# Nanobody mutations against a Prunus phloem protein

Target, Protein PHLOEM PROTEIN 2-LIKE A1-like from Prunus (possibly one domain): MTDSAKGEFQEFKKVKVWVEKKSRCMTLYARWLDVTWGFPPYWVWNCYKEMSEDNVEVVKLMSVCWVNVRGQFKMSELSAGVVYEIAYKVKLTNGAFGWELPVTVKIRFPDGREQKRQYSLFQKPRGEWIELSGGSFEVKGEENGEVWFDLCQHGGHWKKGLIIQGIIIKPAEKID

Starting nanobody, numbered sequentially along the chain: EVQLVESGGGLVQAGGSLRLSCVASGITVRTAFLAWYRQPPGNERDWVATIPDEDIAYADSVKGRFTVSRDNAKNTLYLQMNSLEPEDTATYYCWDPQREIWGQGTLVTVSS

This is the structural model for those sequences.
């Protein structure tokens, strides 16, 4: 038990929630992600989920042109024979700007295959958490190596007001 | 053609307050992406605050003590500094990251 429990407890709790495995779900929180230009004044840290008991640190886009975020994890961290869904969990601020062109979310599997989807953030509600699904995939047991899950908008125009909580990976819900 | 001019620096005792101004020309402060930085003596410039929209972001070292505001009629960005500490001693700069334009800076000295 550490003697710095109060201050470091809050600090450790925030830092310790980089990757969370719970109820067969895996969450890659913002600090795990590779955020291009991921420092002030472009992106800012020490922002937290509102009114949340878990007080999870998020990253907030103040302004960049080249939006590029990558999460990565090893395929072996997921269960073989399971179909998973993967998504970015994000929020748009009331001042969100520059999202008229679609953003891309893209999965790259260890064998080099890619799976991508595009979303218009322009039409998404502001002020609430939304999920940008990359779709589903099955873990087939012998695919070793890393999966990359990217969120991109590489247009030359300025963008602002995107908050990223992280990446959620969960077993796909069966439909009977 | 874009200029940023800081003013309002000076000598102040610890615990005191000071308000810095950044007067802009060639850009409109209402819509500009601007930041405050400071350079302590003998050190590199450190980020202080970023102002892209209503959700102003602050460095942890100044949160709760410093406040940014705009006066759109005067095309001016302000930095209100309260509860000043000797560690706040620095030259303070206004920065436009999109155009890569710095102001000339204004010196703040906080004495113990």
């Amino acid at each position: 038990m550490t003697d710095s429990a109060k201050g470091e407890f809050q600090e450790f709790k925030k830092v310790k929630v980089w990757v969370e495995k719970k109820s067969r779900c895996m969450t890659l929180y913002a600090r795990w992600l590779d955020v291009t230009w991921g420092f002030p004044p472009y992106w800012v840290w020490n922002c937290y989920k509102e009114m949340s008991e878990d007080n999870v640190e998020v990253v907030k886009l103040m302004s960049v042109c080249w939006v590029n975020v990558r999460g990565q994890f090893k395929m072996s961290e997921l269960s073989a024979g399971v179909v998973y869904e993967i998504a970015y969990k994000v929020k748009l601020t009331n001042g969100a700007f520059g999202w008229e062109l679609p953003v891309t979310v893209k999965i790259r599997f260890p064998d080099g295959r890619e799976q991508k989807r595009q979303y218009s953030l322009f039409q998404k509600p502001r002020g609430e958490w939304i999920e940008l699904s990359g779709g589903s995939f099955e873990v087939k047991g012998e695919e070793n190596g890393e999966v990359w899950f990217d969120l991109c908008q590489h247009g030359g125009h300025w963008k602002k007001g995107l908050i990223i909580q992280g990446i959620i990976i969960k077993p796909a819900e069966k439909i009977d | 053609e874009v200029q940023l001019v800081e003013s309002g620096g000076g000598l102040v005792q610890a615990g005191g307050s000071l308000r810095l101004s950044c007067v802009a020309s060639g850009i409109t402060v209402r819509t500009a992406f601007l930041a405050w930085y400071r350079q302590p003596p003998g050190n590199e410039r450190d980020w202080v605050a970023t102002i892209p929209d209503e959700d102003i972001a602050y460095a942890d070292s100044v949160k709760g003590r410093f406040t940014v505001s705009r006066d759109n009629a005067k095309n001016t960005l302000y930095l209100q500094m309260n509860s000043l500490e000797p560690e706040d001693t620095a030259t303070y700069y206004c920065w436009d990251p999109q155009r890569e334009i710095w102001g000339q800076g204004t010196l703040v000295t906080v004495s113990s």

Every structure and binding effect here is computed, not measured.

## Step 1

What happens when the binder's phenylalanine 33 (CDR1) goes to valine and proline 97 (CDR3) to phenylalanine? The starting design has no reliable placement, so neither has known contacts.

Result: The pair is inferior by the score and is dropped. The placement remains uncertain, so contacts cannot explain why.

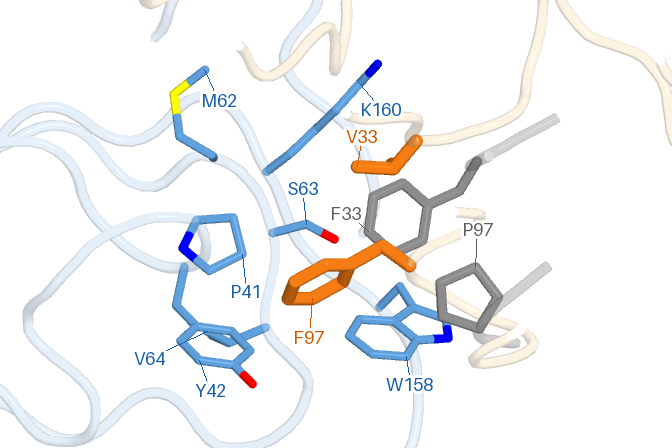
Phenylalanine 33 to valine and proline 97 to phenylalanine near target Pro41, Tyr42 and Trp158, with old side chains gray, new ones orange and target residues blue. These views use one predicted model apiece and draw its polar contacts as dashes; the description keeps to bonds found in a majority of the models.

## Step 2

What about threonine 50 to valine (CDR2) with glutamine 98 to serine (CDR3), again without known contacts?

Result: The calculation favors the pair, which becomes the baseline. The nanobody now docks convincingly, with Val50 against target Pro41 and Met62, and Ser98 against target Trp158. Replacing a hydroxyl with a methyl may suit that nonpolar patch, but either mutation could be responsible.

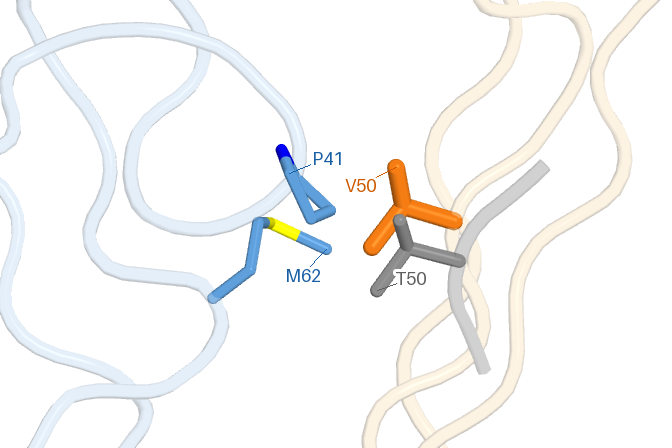
Threonine 50 to valine, with target Pro41 and Met62.

## Step 3

In CDR2, Ile56 grazes target Met62, and Ala57 rests against target Val44 and Met62. How do isoleucine 56 to threonine and alanine 57 to valine fare?

Result: The modelled interaction gets much weaker, and the baseline stays. The docking becomes unreliable, perhaps because branched valine crowds alanine's space.

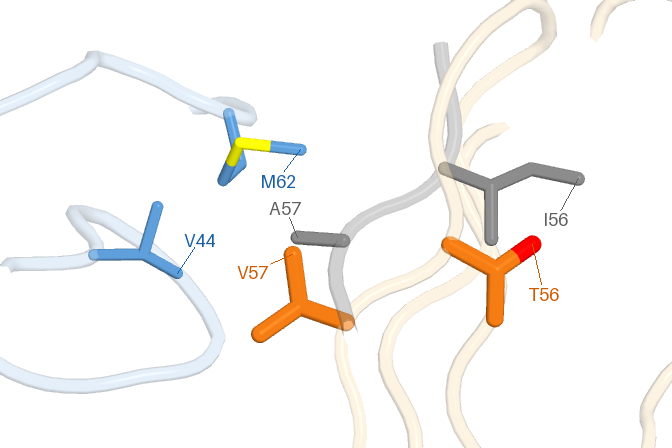
Isoleucine 56 to threonine and alanine 57 to valine, with target Val44 and Met62.

## Step 4

Binder Phe33 touches target Pro41, Ser63 and Trp158, while Ala57 meets Val44 and Met62. What follows from phenylalanine 33 to histidine with alanine 57 to glycine?

Result: This variant is strongly disfavored by the calculation and discarded. No clear placement survives. Histidine is more polar and glycine lacks the methyl, so both may sacrifice hydrophobic contact.

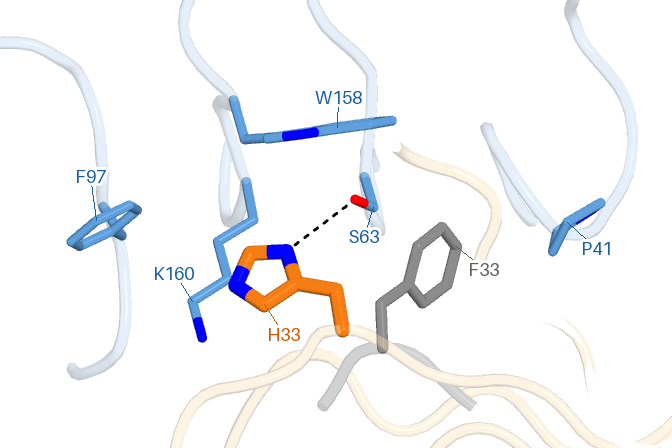
Phenylalanine 33 to histidine, with target Pro41, Ser63 and Trp158.

## Step 5

Next to Ala57, the backbone of binder Tyr58 hydrogen-bonds to target Asn46. What do alanine 57 to serine and tyrosine 58 to arginine do?

Result: Far inferior by the score, they are left behind. The binding arrangement is now uncertain. Serine's hydroxyl may be ill suited to target Val44 and Met62, or arginine may disturb the neighboring backbone.

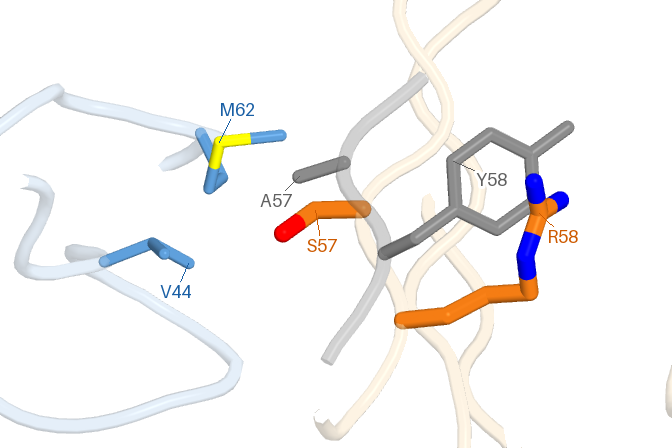
Alanine 57 to serine and tyrosine 58 to arginine, with target Val44 and Met62.

## Step 6

Binder Phe33 and Ser98 both touch target Trp158. What comes of phenylalanine 33 to tyrosine with serine 98 to methionine?

Result: The modelled interaction weakens greatly, leaving the baseline unchanged. The complex has no dependable geometry. Both side chains grow, which could overfill the space around that tryptophan.

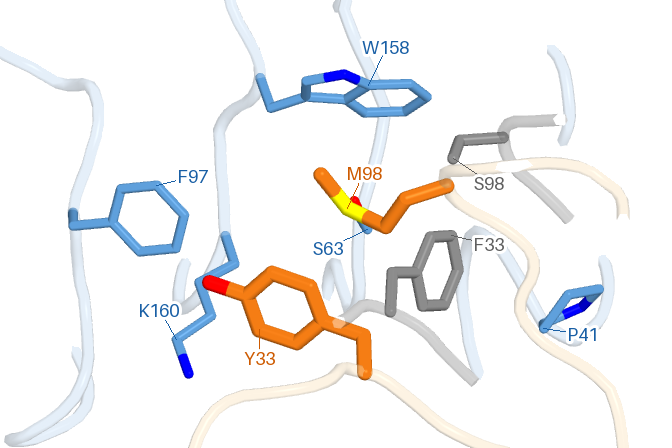
Phenylalanine 33 to tyrosine and serine 98 to methionine, with target Pro41, Ser63 and Trp158.

## Step 7

How does the CDR2 stretch facing target Val44 and Met62 respond to isoleucine 56 to arginine and alanine 57 to leucine?

Result: The calculation heavily disfavors the pair, and neither is kept. Docking is again unresolved. All four replacements for Ala57 have fared badly, suggesting that a methyl fits best, although each came with a second mutation.

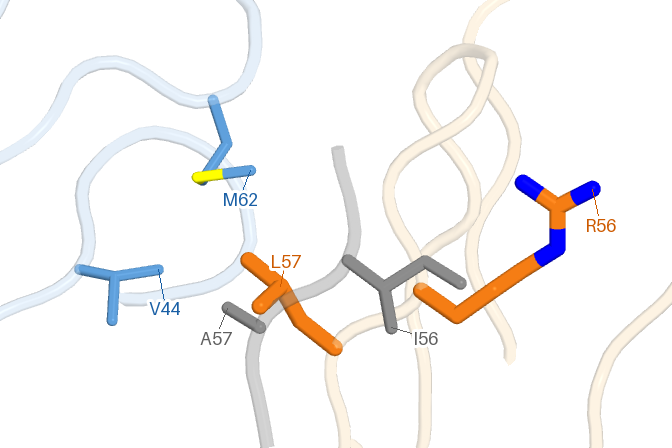
Isoleucine 56 to arginine and alanine 57 to leucine, with target Val44 and Met62.

## Step 8

Pro52 in CDR2 lies against target Met62, and its backbone hydrogen-bonds to target Lys160. What does proline 52 to phenylalanine do?

Result: The modelled interaction gets stronger, giving a new baseline. The ring reaches target Met62, Ser63, Phe97 and Lys160, and this broader contact probably helps.

The nanobody also shifts. Its Ala35 meets target Pro41, and its Asp55 replaces Asp53 in a salt bridge to target Lys160. Binder Trp47 leaves target Asn46, and binder Ala57 leaves Met62.

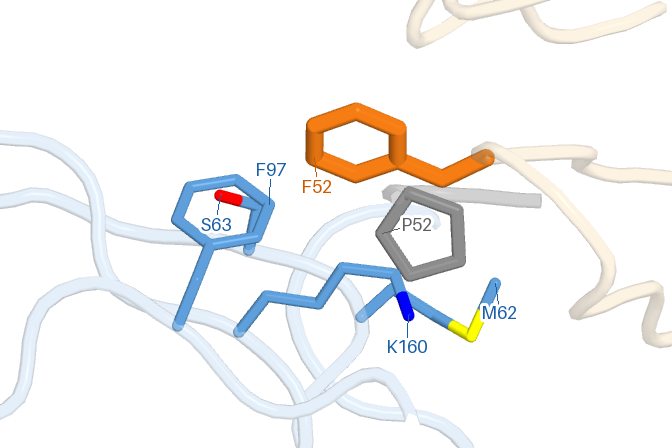
Proline 52 to phenylalanine, with target Met62, Ser63, Phe97 and Lys160.

## Step 9

In CDR2, Glu54 has no lasting partner, while Asp55 forms salt bridges with target Lys60 and Lys160 and touches Met62. What about glutamate 54 to serine with aspartate 55 to glycine?

Result: By the score this is far inferior, so the baseline holds. The nanobody cannot be placed reliably. Removing two negative charges near the lysines is a likely cause.

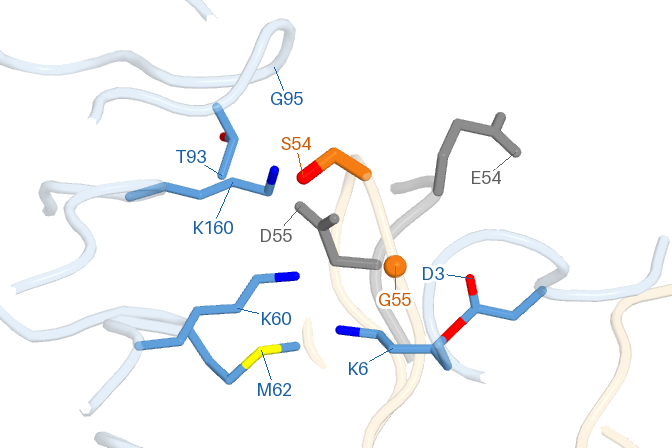
Glutamate 54 to serine and aspartate 55 to glycine, laid onto the earlier pose near target Lys60, Met62 and Lys160.

## Step 10

Arg30 in CDR1 makes no steady contact, whereas binder Phe52 touches target Met62, Ser63, Phe97 and Lys160. How do arginine 30 to serine and phenylalanine 52 to asparagine compare?

Result: Favored by the calculation, both enter the baseline. Ser30 stays free, while Asn52 hydrogen-bonds to the backbone of target Met62. Binder Glu54 gains hydrogen bonds to target Thr93 and the Gly95 backbone, and Asp53 takes the Lys160 bridge back from Asp55. These polar contacts may outweigh the lost ring, though removing arginine's charge could also contribute.

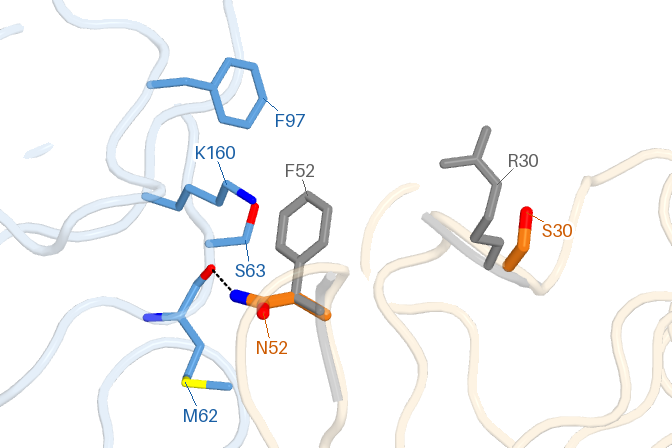
Arginine 30 to serine and phenylalanine 52 to asparagine, with target Met62, Ser63, Phe97 and Lys160.

## Step 11

Binder Val50 touches target Pro41 and Met62, and Asn52 bonds to the Met62 backbone. What follows from valine 50 to threonine with asparagine 52 to phenylalanine?

Result: The modelled interaction gets weaker, and the pair is dropped. Thr50 keeps valine's partners, and Phe52 meets target Ser63 and Lys160. Binder Asp60 gains contact with target Asn46, and the Lys160 bridge returns to Asp55. Losing the hydrogen bonds from binder positions 52 and 54 may explain the decline, as may threonine's polarity.

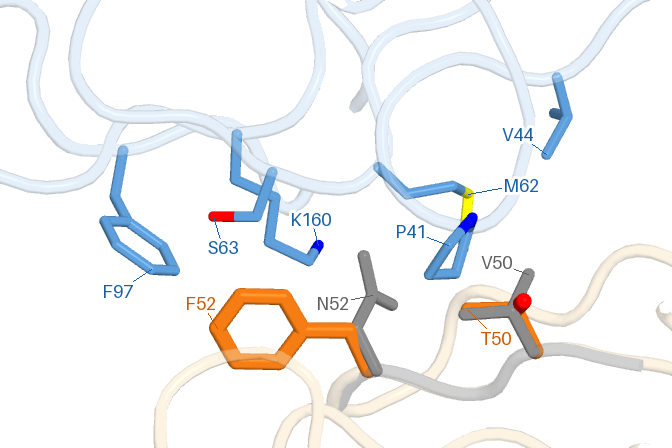
Valine 50 to threonine and asparagine 52 to phenylalanine, with target Pro41, Met62, Ser63 and Lys160.

## Step 12

Ala35 in CDR1 sits against target Pro41, and binder Asp55 pairs with target Lys60 while touching Met62. What do alanine 35 to lysine and aspartate 55 to asparagine bring?

Result: The variant is far inferior by the score and is set aside. Its docking is uncertain. Lysine may be too long and charged for the proline contact, and neutral asparagine cannot form the salt bridge.

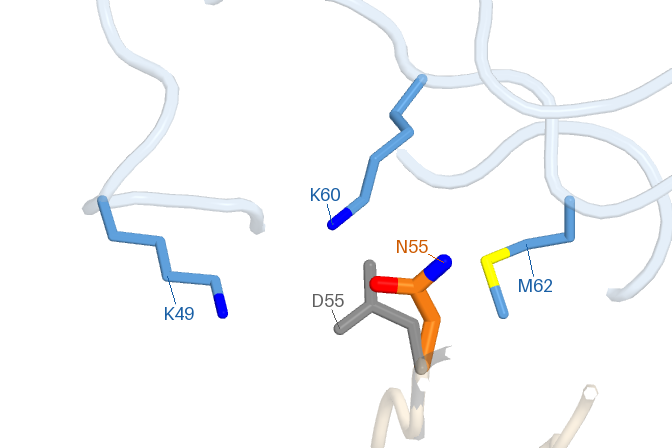
Aspartate 55 to asparagine, laid onto the earlier pose with target Lys49, Lys60 and Met62.

## Step 13

Binder Ser98 lies against target Trp158. What is the effect of serine 98 to valine alone?

Result: The calculation disfavors it, so serine stays. Valine still touches Trp158, and the contacts reveal no cause. A preference for a small residue would fit the glutamine and methionine variants too.

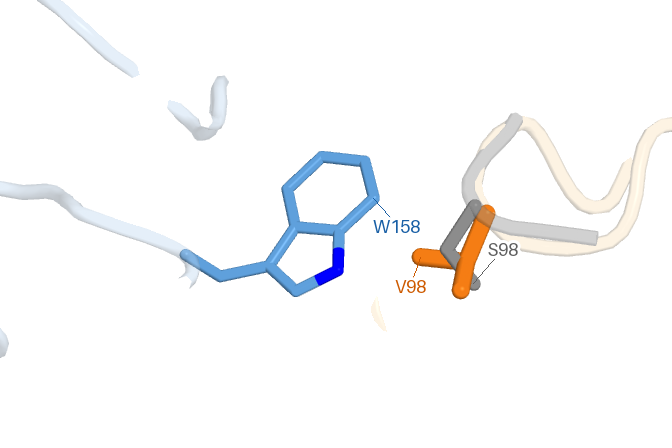
Serine 98 to valine, with target Trp158.

## Step 14

Binder Pro97 nestles against target Pro41 and Tyr42. How does proline 97 to tyrosine fare?

Result: The modelled interaction becomes far weaker, and proline is retained. No trustworthy placement remains. Proline's compact ring probably fits here or holds CDR3 in shape, consistent with the phenylalanine variant in step 1.

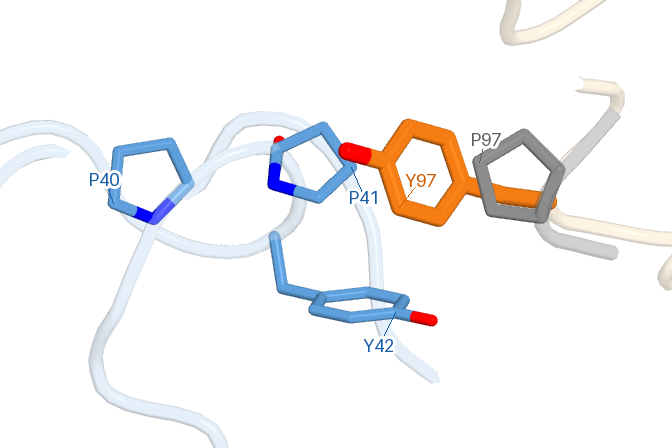
Proline 97 to tyrosine, laid onto the earlier pose with target Pro40, Pro41 and Tyr42.

## Step 15

Thr31 in CDR1 has no steady partner, and Asp53 in CDR2 forms a salt bridge with target Lys160. What about threonine 31 to aspartate with aspartate 53 to glycine?

Result: The pair is superior by the score and is carried forward. Asp31 makes no lasting contact, Gly53 only brushes Lys160, and binder Glu54 loses its bonds to target Thr93 and Gly95. The contacts do not explain the gain, though glycine might relieve loop strain.

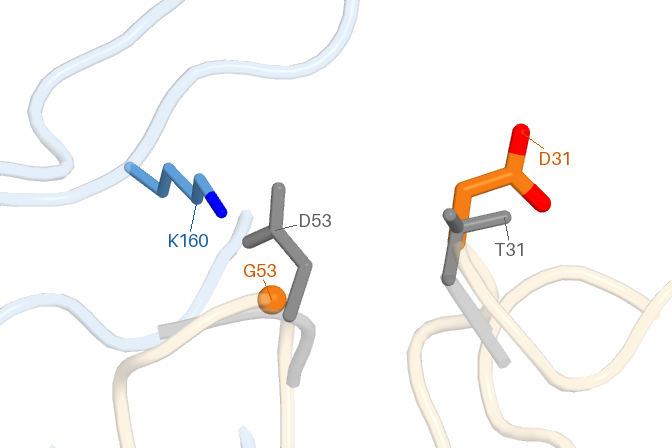
Threonine 31 to aspartate and aspartate 53 to glycine, with target Lys160.

## What does this target want from a binder?

The best design is the one from step 15, far superior to the start by the score and with a confidently predicted interface. It carries the new residues Ser30, Asp31, Val50, Asn52, Gly53 and Ser98.

Final sequence: EVQLVESGGGLVQAGGSLRLSCVASGITVSDAFLAWYRQPPGNERDWVAVINGEDIAYADSVKGRFTVSRDNAKNTLYLQMNSLEPEDTATYYCWDPSREIWGQGTLVTVSS

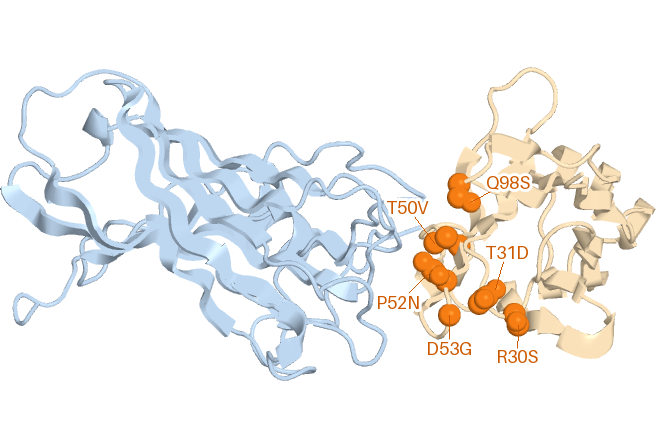
The final complex, with the target pale blue, the binder pale orange and side chains that differ from the start as orange spheres.

The predictions favor snug, largely nonpolar contact with the target's loops. Binder Phe33 spans target Pro41, Tyr42, Met62, Ser63 and Trp158. Ala35, Val50, Pro97 and framework Trp47 also surround target Pro41. Small residues suit the other contacts: Ala57 against target Val44, and Ser98 against target Trp158.

They also favor a few polar anchors: Asn52 bonded to the target's Met62 backbone, an acidic residue at 55 for target Lys60, and framework Asp60 bonded to target Asn46. A salt bridge to target Lys160 appears dispensable.

The calculations argue against larger side chains at binder positions 97 and 98. Less certainly, since these mutations came in pairs, they argue against replacing Phe33 or Ala57, putting lysine at 35, or removing the charge at 55.